# Nanobody substitutions against a Ty1/copia-type reverse transcriptase domain protein

The target was a reverse transcriptase Ty1/copia-type domain-containing protein from Pentapetalae.

Target sequence: MIDCRPVDSPMDPNQKLTTEEGELFSDPERYRRLVGKLIYLTITRPDLSFAVGVVSQFMQAPCVGHWNAIIRILRYVKKAPGQGLLYEEKGSLQVSGYCDADWAGSPIDRRSTTGYCVFLGGNIISWKSKKQNVVARSTAEAEYRAMASLTCELIWVKQFLQELNFCDIQSMKMYCDNQAALHIASNPVFHERTKHIEIDCHFVREKLLSKEICTEFVGSNDQLADMLTKSLRGPRIEFICSKLGTYNLYAPA

Starting nanobody, numbered sequentially: QVQLQESGGGLVQAGGSLRLSCAASGRTFDIEYVGWFRQAPGKEREFVAAIIFRINSIKYVDSVKGRFTISRDNSKNTVYLEMNSLKPEDTAVYYCGARAETPLSGNEYETDEYWGQGTQVTVSS

Here is the predicted structure of the unmutated complex.
């Protein structure tokens, strides 16, 4: 428990959790919030499905033993090459994400698809593909909606890590391959062209002004979110997955 | 889908208080966030406050910090804007807006925006 070292499996195969696993955990609402975040954060990881499912059974009256099982799941998630960084560094764990949009890319209805992926210490931990209901007026508008979605996920991940007291994240980086969207995000004045995305514009801008999130341009060849917004051939998917460090972790549905 | 209805607007004297309500109906589990916006005559619509449901994060524009409070009541699917120490410059039509995500399959989602019709707030001197 006091050791933040990663483990090689999300749950001890020799342990069967029951309803009575030591004293009642002192903060059952915190237990429930973390289980909810684990379900959401790790839903795309089949290797975590069993363990998260097990700890979900004890949300009504969790014990300290059930809490320790959650901590083990998190230690397993940290097993990638960055695991020593969490153990030895204060506030140095990097959280970053890529967002992308494929403006009017749907052949059926011309709606845009947006996507993002989030990394913790170089490991992908979350990703999403979203089909926008509103037909975006431009590529920059579609990309800005993707930025808003990624911003929400980055904040969620930061809150999750802070609740665990494992590290202190000061700033997170958001990569985008649309210069016009990046310019709109950094400009202090809303333009009339952004009225249709006004909620998204204001949300993203507040996080940039507070420096909780910083944007950076990424070239198309290094846009890792491409696999979430459009059909790619297998070699391109394999190339993107090789950039993630593990080719068997994540493939678009 | 999601439907939003504002209420609680009206005429109030400067220094007074109002509580606006934004009642949501329909597929309310899909709501990511709810925001309050206002538009004064001859001006562009401006952001006032928002609550992001998933992360329970609240944001205010600087001009209302300390005077306005956004909150929600999950049992009634309602978001409130408590407006205190009202000033004539707070006079506007107040709108609530929401963004929702509907799951399609796996990690595929559809996003929609919803707006109420607005409620008039008038602050007299």

All structures and binding effects here were computed, and would need experiments to confirm them.

## Trial 1: S57E

The CDR2 substitution S57E came out far ahead of the starting design in the prediction. Ser57 had only grazed target Lys207, whereas glutamate formed a salt bridge with that helical residue. The new charge pair probably outweighed the repulsion from nearby target Glu212. This variant became the reference, the best design so far, on which subsequent trials were built.

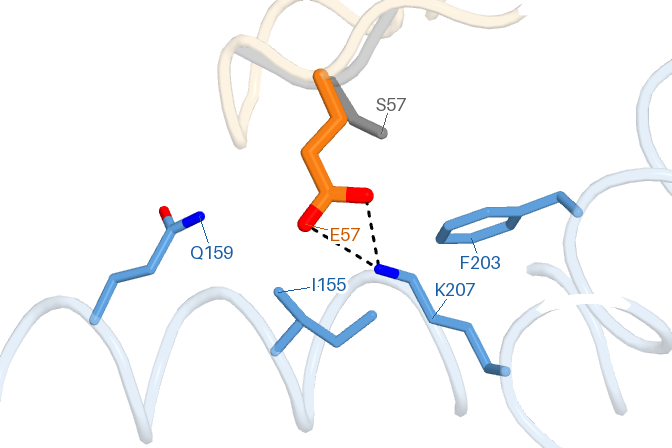
S57E near target Gln159, Phe203 and Lys207, with the old binder laid onto the new pose, the old side chain gray, the new one orange and target residues blue. Throughout, dashed lines are the polar contacts of just the one model drawn; the discussion ignores those that don't recur across predictions.

## Trial 2: R99I + E108D

With R99I + E108D in CDR3, the nanobody was predicted to bind more weakly. Arg99 had formed a salt bridge with target Asp200 and a hydrogen bond to the His196 backbone, though it lay close to the like-charged Arg145. Isoleucine simply rested against His196. Glu108 had touched target Gly53 and Ser129, while the shorter aspartate hardly reached Ser129. Either substitution could have been responsible, and neither was kept.

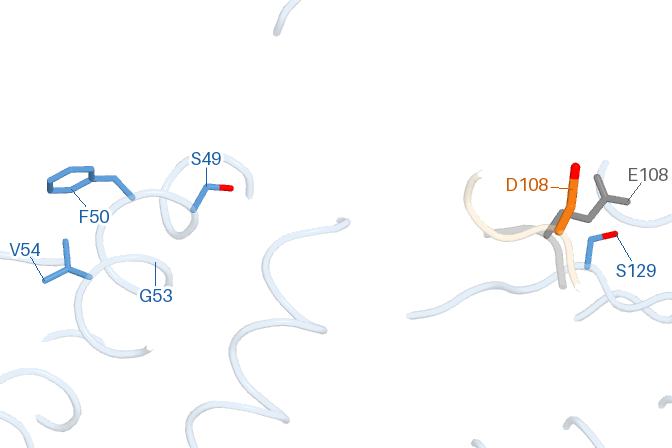
E108D near target Ser49, Gly53 and Ser129.

## Trial 3: E101V + Y109Q

E101V + Y109Q, both in CDR3, fell far behind in the prediction. Glu101 had formed salt bridges with Lys128 and Lys130 on a target strand. Tyr109 had lain against Lys128, pairing its backbone with target Ser129 and Lys131. The variant could not be placed reliably, so lost charge pairing and lost aromatic packing were only possible explanations.

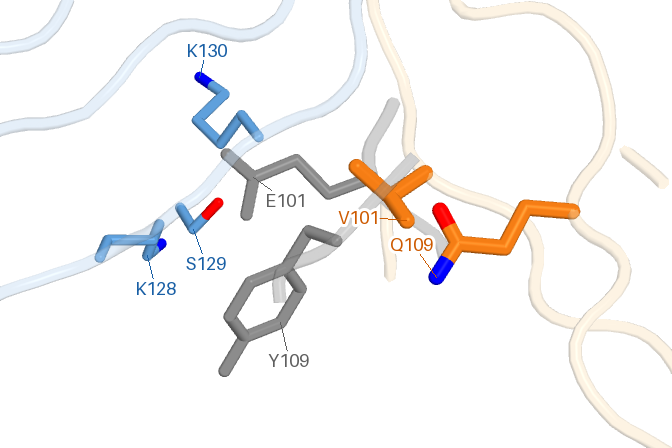
E101V + Y109Q laid onto the earlier design's pose, beside target Lys128, Ser129 and Lys130.

## Trial 4: I52F

I52F in CDR2 was predicted to weaken binding. Ile52 had touched target Phe203, and the larger ring reached Ile199 as well. However, the nanobody shifted. Its Leu104 and Arg99 found new contacts, but Glu101 lost its salt bridge to target Lys130 and Ser105 left target Ile39. In this background, the rearrangement may have cost more than the ring gained.

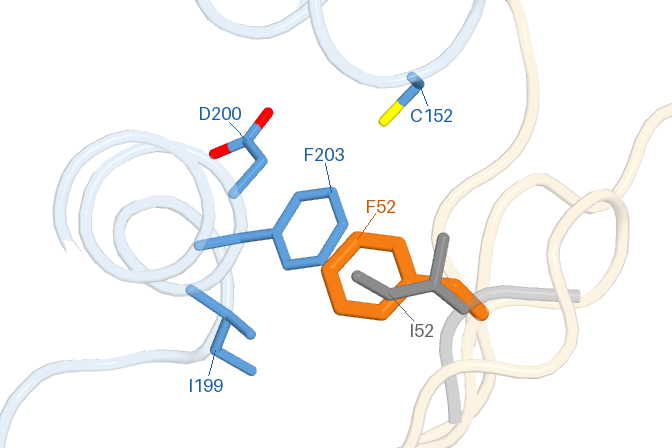
I52F among target Cys152, Ile199, Asp200 and Phe203.

## Trial 5: I55Y + D112V

Combining I55Y in CDR2 with D112V in CDR3 gave much weaker predicted binding. Ile55 had nestled among the target's helical Cys152, Ile155, Trp156, Gln159 and Phe203, with a backbone hydrogen bond to Gln159. Asp112 had touched target Asn133. No dependable pose emerged. Tyrosine may have crowded the helical pocket, but this trial could not separate the two substitutions.

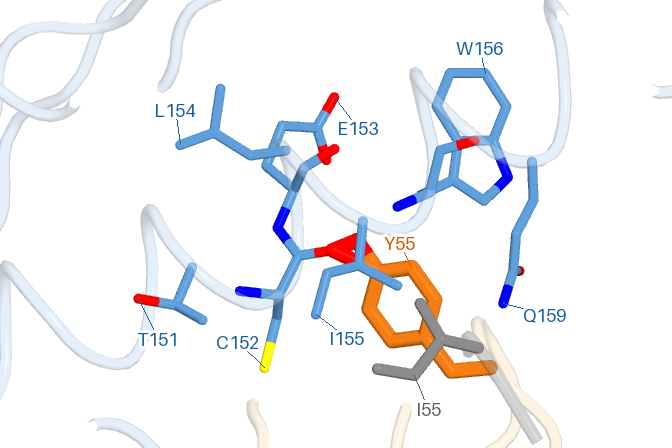
I55Y near target Cys152, Ile155, Trp156 and Gln159.

## Trial 6: E57P + Y109H

The prediction put E57P + Y109H, in CDR2 and CDR3 respectively, far behind the reference. The nanobody adopted a different pose, in which neither new residue held a consistent contact. Both the Glu57 salt bridge to target Lys207 and Tyr109's pairing with the target strand were gone. Proline lacks the charge and restricts the backbone, while histidine offers a smaller, more polar ring, so either could have contributed.

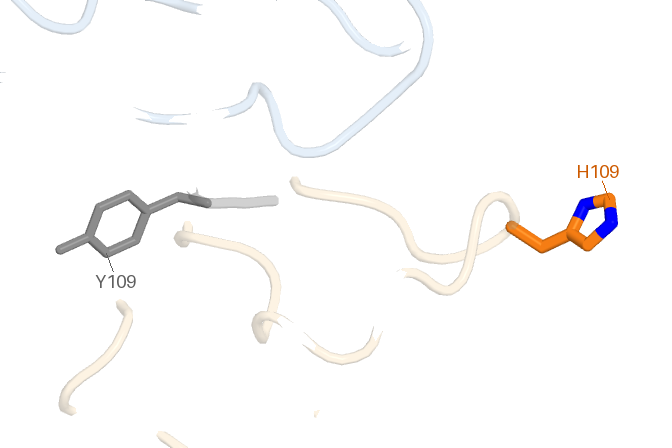
Y109H, with the old binder laid onto the new pose and no target residue close enough to be drawn.

## Trial 7: T111S

T111S in CDR3 came out behind in the prediction. Thr111 had made backbone hydrogen bonds with target Lys131 and Asn133, but serine only brushed target Arg111 and Asn133. The pose moved, and the nanobody's Asn107 also lost its hold on target Trp127 and Ser129. Threonine's branched side chain favors an extended backbone, so its methyl group may have helped keep CDR3 aligned with the strand.

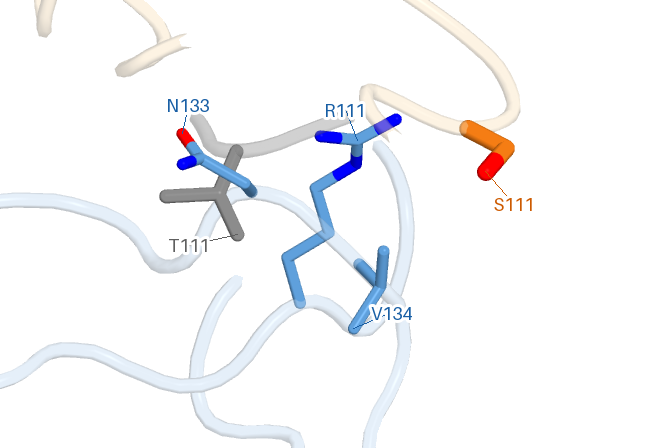
T111S near target Arg111, Asn133 and Val134, with the old binder laid onto the new pose.

## Trial 8: Y33Q + R99S

Y33Q in CDR1 plus R99S in CDR3 was predicted to bind far more weakly. Tyr33 had covered target Ile199, whereas glutamine found no lasting partner. Ser99 gave up arginine's salt bridge to target Asp200 and only skimmed Asn133. As the nanobody moved, its framework Phe47 left target Glu198 and His202. Uncovering the hydrophobic Ile199 was a plausible cost, though it was not isolated here.

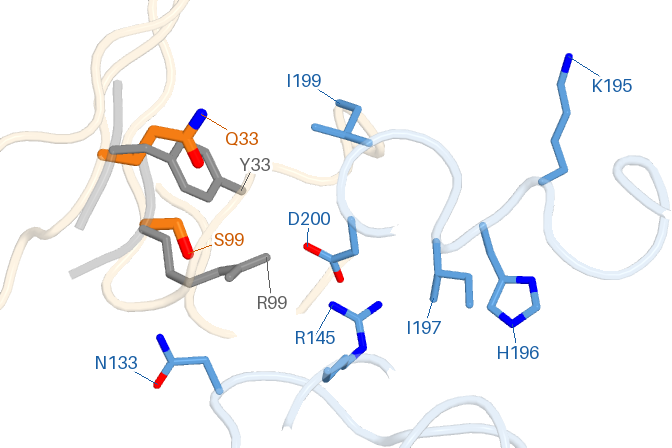
Y33Q + R99S near target Asn133, Arg145, His196, Ile199 and Asp200.

## Trial 9: Y33V

On its own, Y33V also finished far behind in the prediction. Valine scarcely reached target Ile199, the pose was displaced, and the nanobody's Glu101 lost its salt bridge to target Lys130. Hydrophobic character alone was apparently insufficient, suggesting that position 33 needed the reach and broad face of the tyrosine ring.

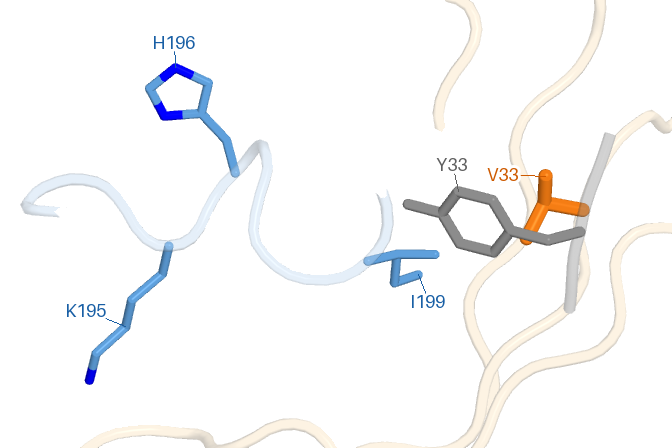
Y33V near target Lys195, His196 and Ile199.

## Trial 10: I55W

Predicted binding dropped sharply with I55W in CDR2. Isoleucine had fitted among target Cys152, Ile155, Trp156, Gln159 and Phe203, but the tryptophan variant had no trustworthy placement. The likeliest inference was that the pocket could not accommodate so large and rigid a ring.

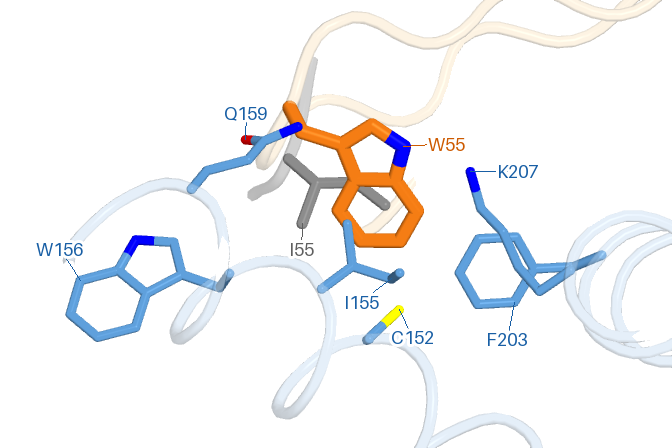
I55W beside target Cys152, Ile155, Trp156, Gln159 and Phe203.

## Trial 11: K59Y + E108V

K59Y in CDR2 together with E108V in CDR3 was predicted to bind more tightly. Lys59 had formed a salt bridge with target Glu206 but sat near the positive Lys207. Tyrosine lay along target His202, Phe203 and Glu206 and hydrogen-bonded to Lys207, replacing a repulsion with an attraction. Val108 kept contact with target Gly53 and exchanged Ser129 for Ser49, a small, uncharged patch that plausibly suited valine. Neither substitution could be credited alone, and both entered the reference.

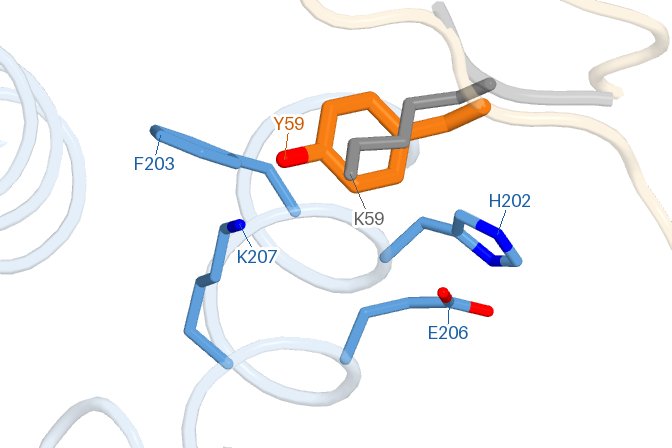
K59Y beside target His202, Phe203, Glu206 and Lys207.

## Trial 12: Y59A + R99S

Y59A + R99S trailed the new reference in the prediction. In CDR2, alanine gave up tyrosine's packing along the target helix and its hydrogen bond to Lys207, leaving only a faint contact with Glu206. In CDR3, Ser99 made no persistent contact, losing both the attraction to target Asp200 and the repulsion from Arg145. The missing ring was a reasonable suspect, but serine may have shared the cost.

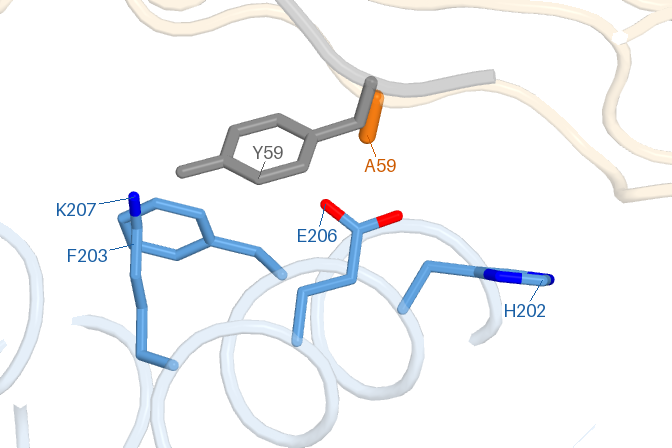
Y59A beside target His202, Phe203, Glu206 and Lys207.

## Trial 13: S105L

The CDR3 substitution S105L gave weaker predicted binding. Ser105 had touched target Ile39, and leucine kept that contact while adding Val35 and Ser56. The contacts did not explain the loss, and serine stayed in the reference.

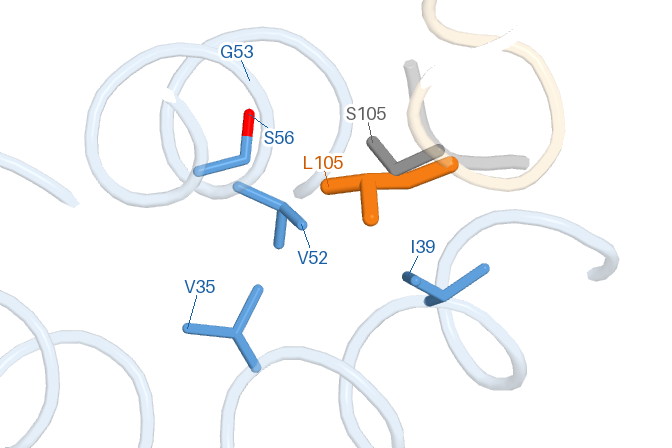
S105L near target Val35, Ile39 and Ser56.

## Trial 14: Y59A + E101R

Y59A + E101R, spanning CDR2 and CDR3, landed far behind in the prediction. The complex could not be modelled with confidence. Alanine again removed the ring from the target helix, while arginine put a positive charge where Glu101 had paired with target Lys128 and Lys130. The drop was larger than with Y59A + R99S, consistent with an added penalty for reversing that charge.

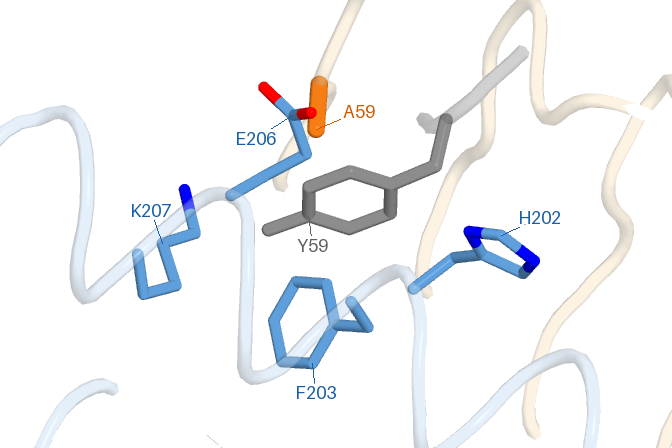
Y59A near target His202, Phe203, Glu206 and Lys207.

## Trial 15: I55Y

I55Y alone was predicted to bind much more weakly. Tyrosine still touched target Cys152 and Ile155, but lost isoleucine's contacts with Trp156, Gln159 and Phe203, along with the backbone hydrogen bond. Together with I55W, this suggested that the CDR2 residue had to be compact to seat properly. It also made tyrosine a sufficient explanation for trial 5, leaving the effect of D112V unknown.

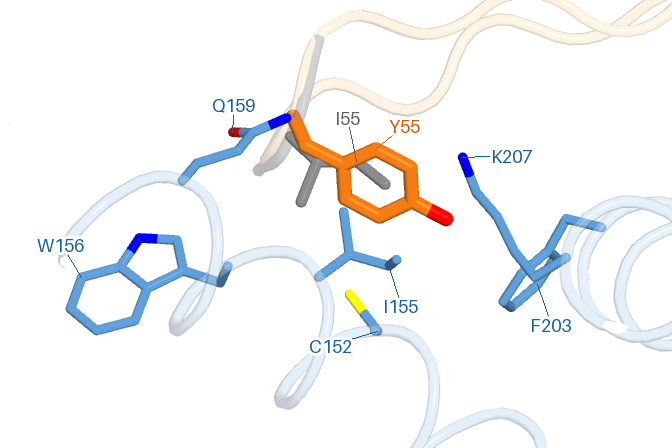
I55Y among target Cys152, Ile155, Trp156, Gln159 and Phe203.

## Trial 16: I52F + R99L

I52F in CDR2 with R99L in CDR3 came out ahead in the prediction. Phe52 again extended the contact from target Phe203 to Ile199. Leu99 had no stable target partner, so both the Asp200 salt bridge and the Arg145 repulsion disappeared. The nanobody's Tyr33 gained a hydrogen bond to Asp200, although its Glu32 lost a salt bridge to target Lys130.

Unlike in trial 4, Glu101 kept its salt bridge to Lys130. Leucine may have helped accommodate the ring, but the reference had also acquired K59Y + E108V since then, so the cause of the reversal remained open. Both substitutions were kept.

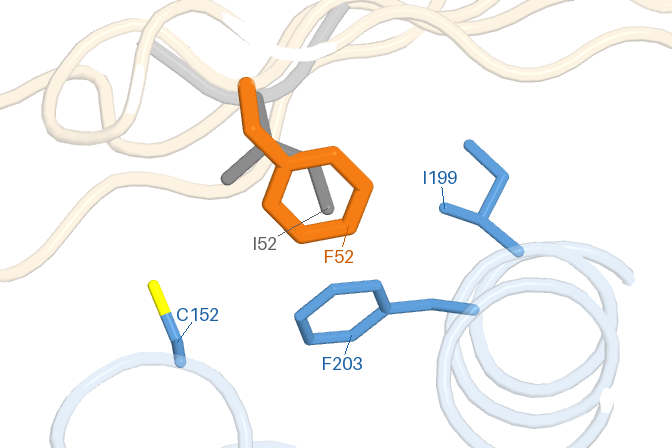
I52F near target Cys152, Ile199 and Phe203.

## The resulting design

The best design carried I52F + S57E + K59Y + R99L + E108V. It was predicted to bind far more tightly than the starting nanobody, with a confidently modelled interface.

Final sequence: QVQLQESGGGLVQAGGSLRLSCAASGRTFDIEYVGWFRQAPGKEREFVAAIFFRINEIYYVDSVKGRFTISRDNSKNTVYLEMNSLKPEDTAVYYCGALAETPLSGNVYETDEYWGQGTQVTVSS

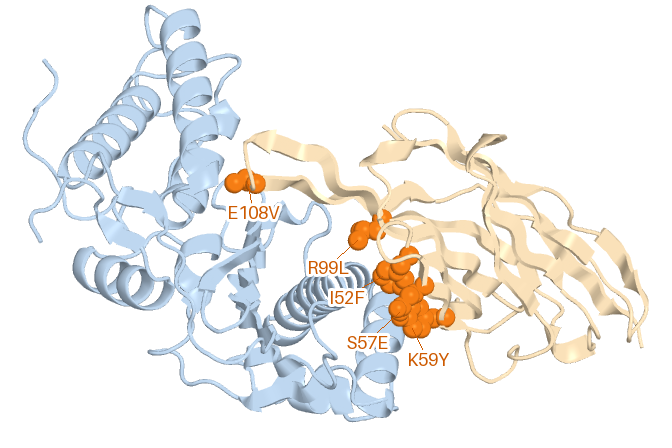
The whole final complex, with the target pale blue, the binder pale orange and side chains that differ from the start as orange spheres.

## What the predictions favor against this target

On the target's helices, the predictions favored a compact isoleucine at binder position 55, in the pocket around Ile155 and Trp156, and a tyrosine at 33 over Ile199. An acidic residue at binder position 57, facing Lys207, gave the clearest single gain. Tyr59 and Phe52 added aromatic packing around target Phe203, but came out ahead only in combinations, alongside Val108 and Leu99 respectively.

Along the target strand, the favored designs kept binder Glu101 opposite Lys128 and Lys130, with Asn107, Tyr109 and Thr111 pairing backbone to backbone. The evidence for Thr111 was direct, while that for Glu101 and Tyr109 came from paired substitutions.

The predictions argued against bulky rings at binder position 55, smaller residues at 33, serine at 111 and leucine at 105. Variants that removed the acid at 101 or the tyrosine at 109 also fared poorly. Extra hydrophobic contact was not enough by itself, and the favored designs gained it while keeping their hold on both the helices and the strand.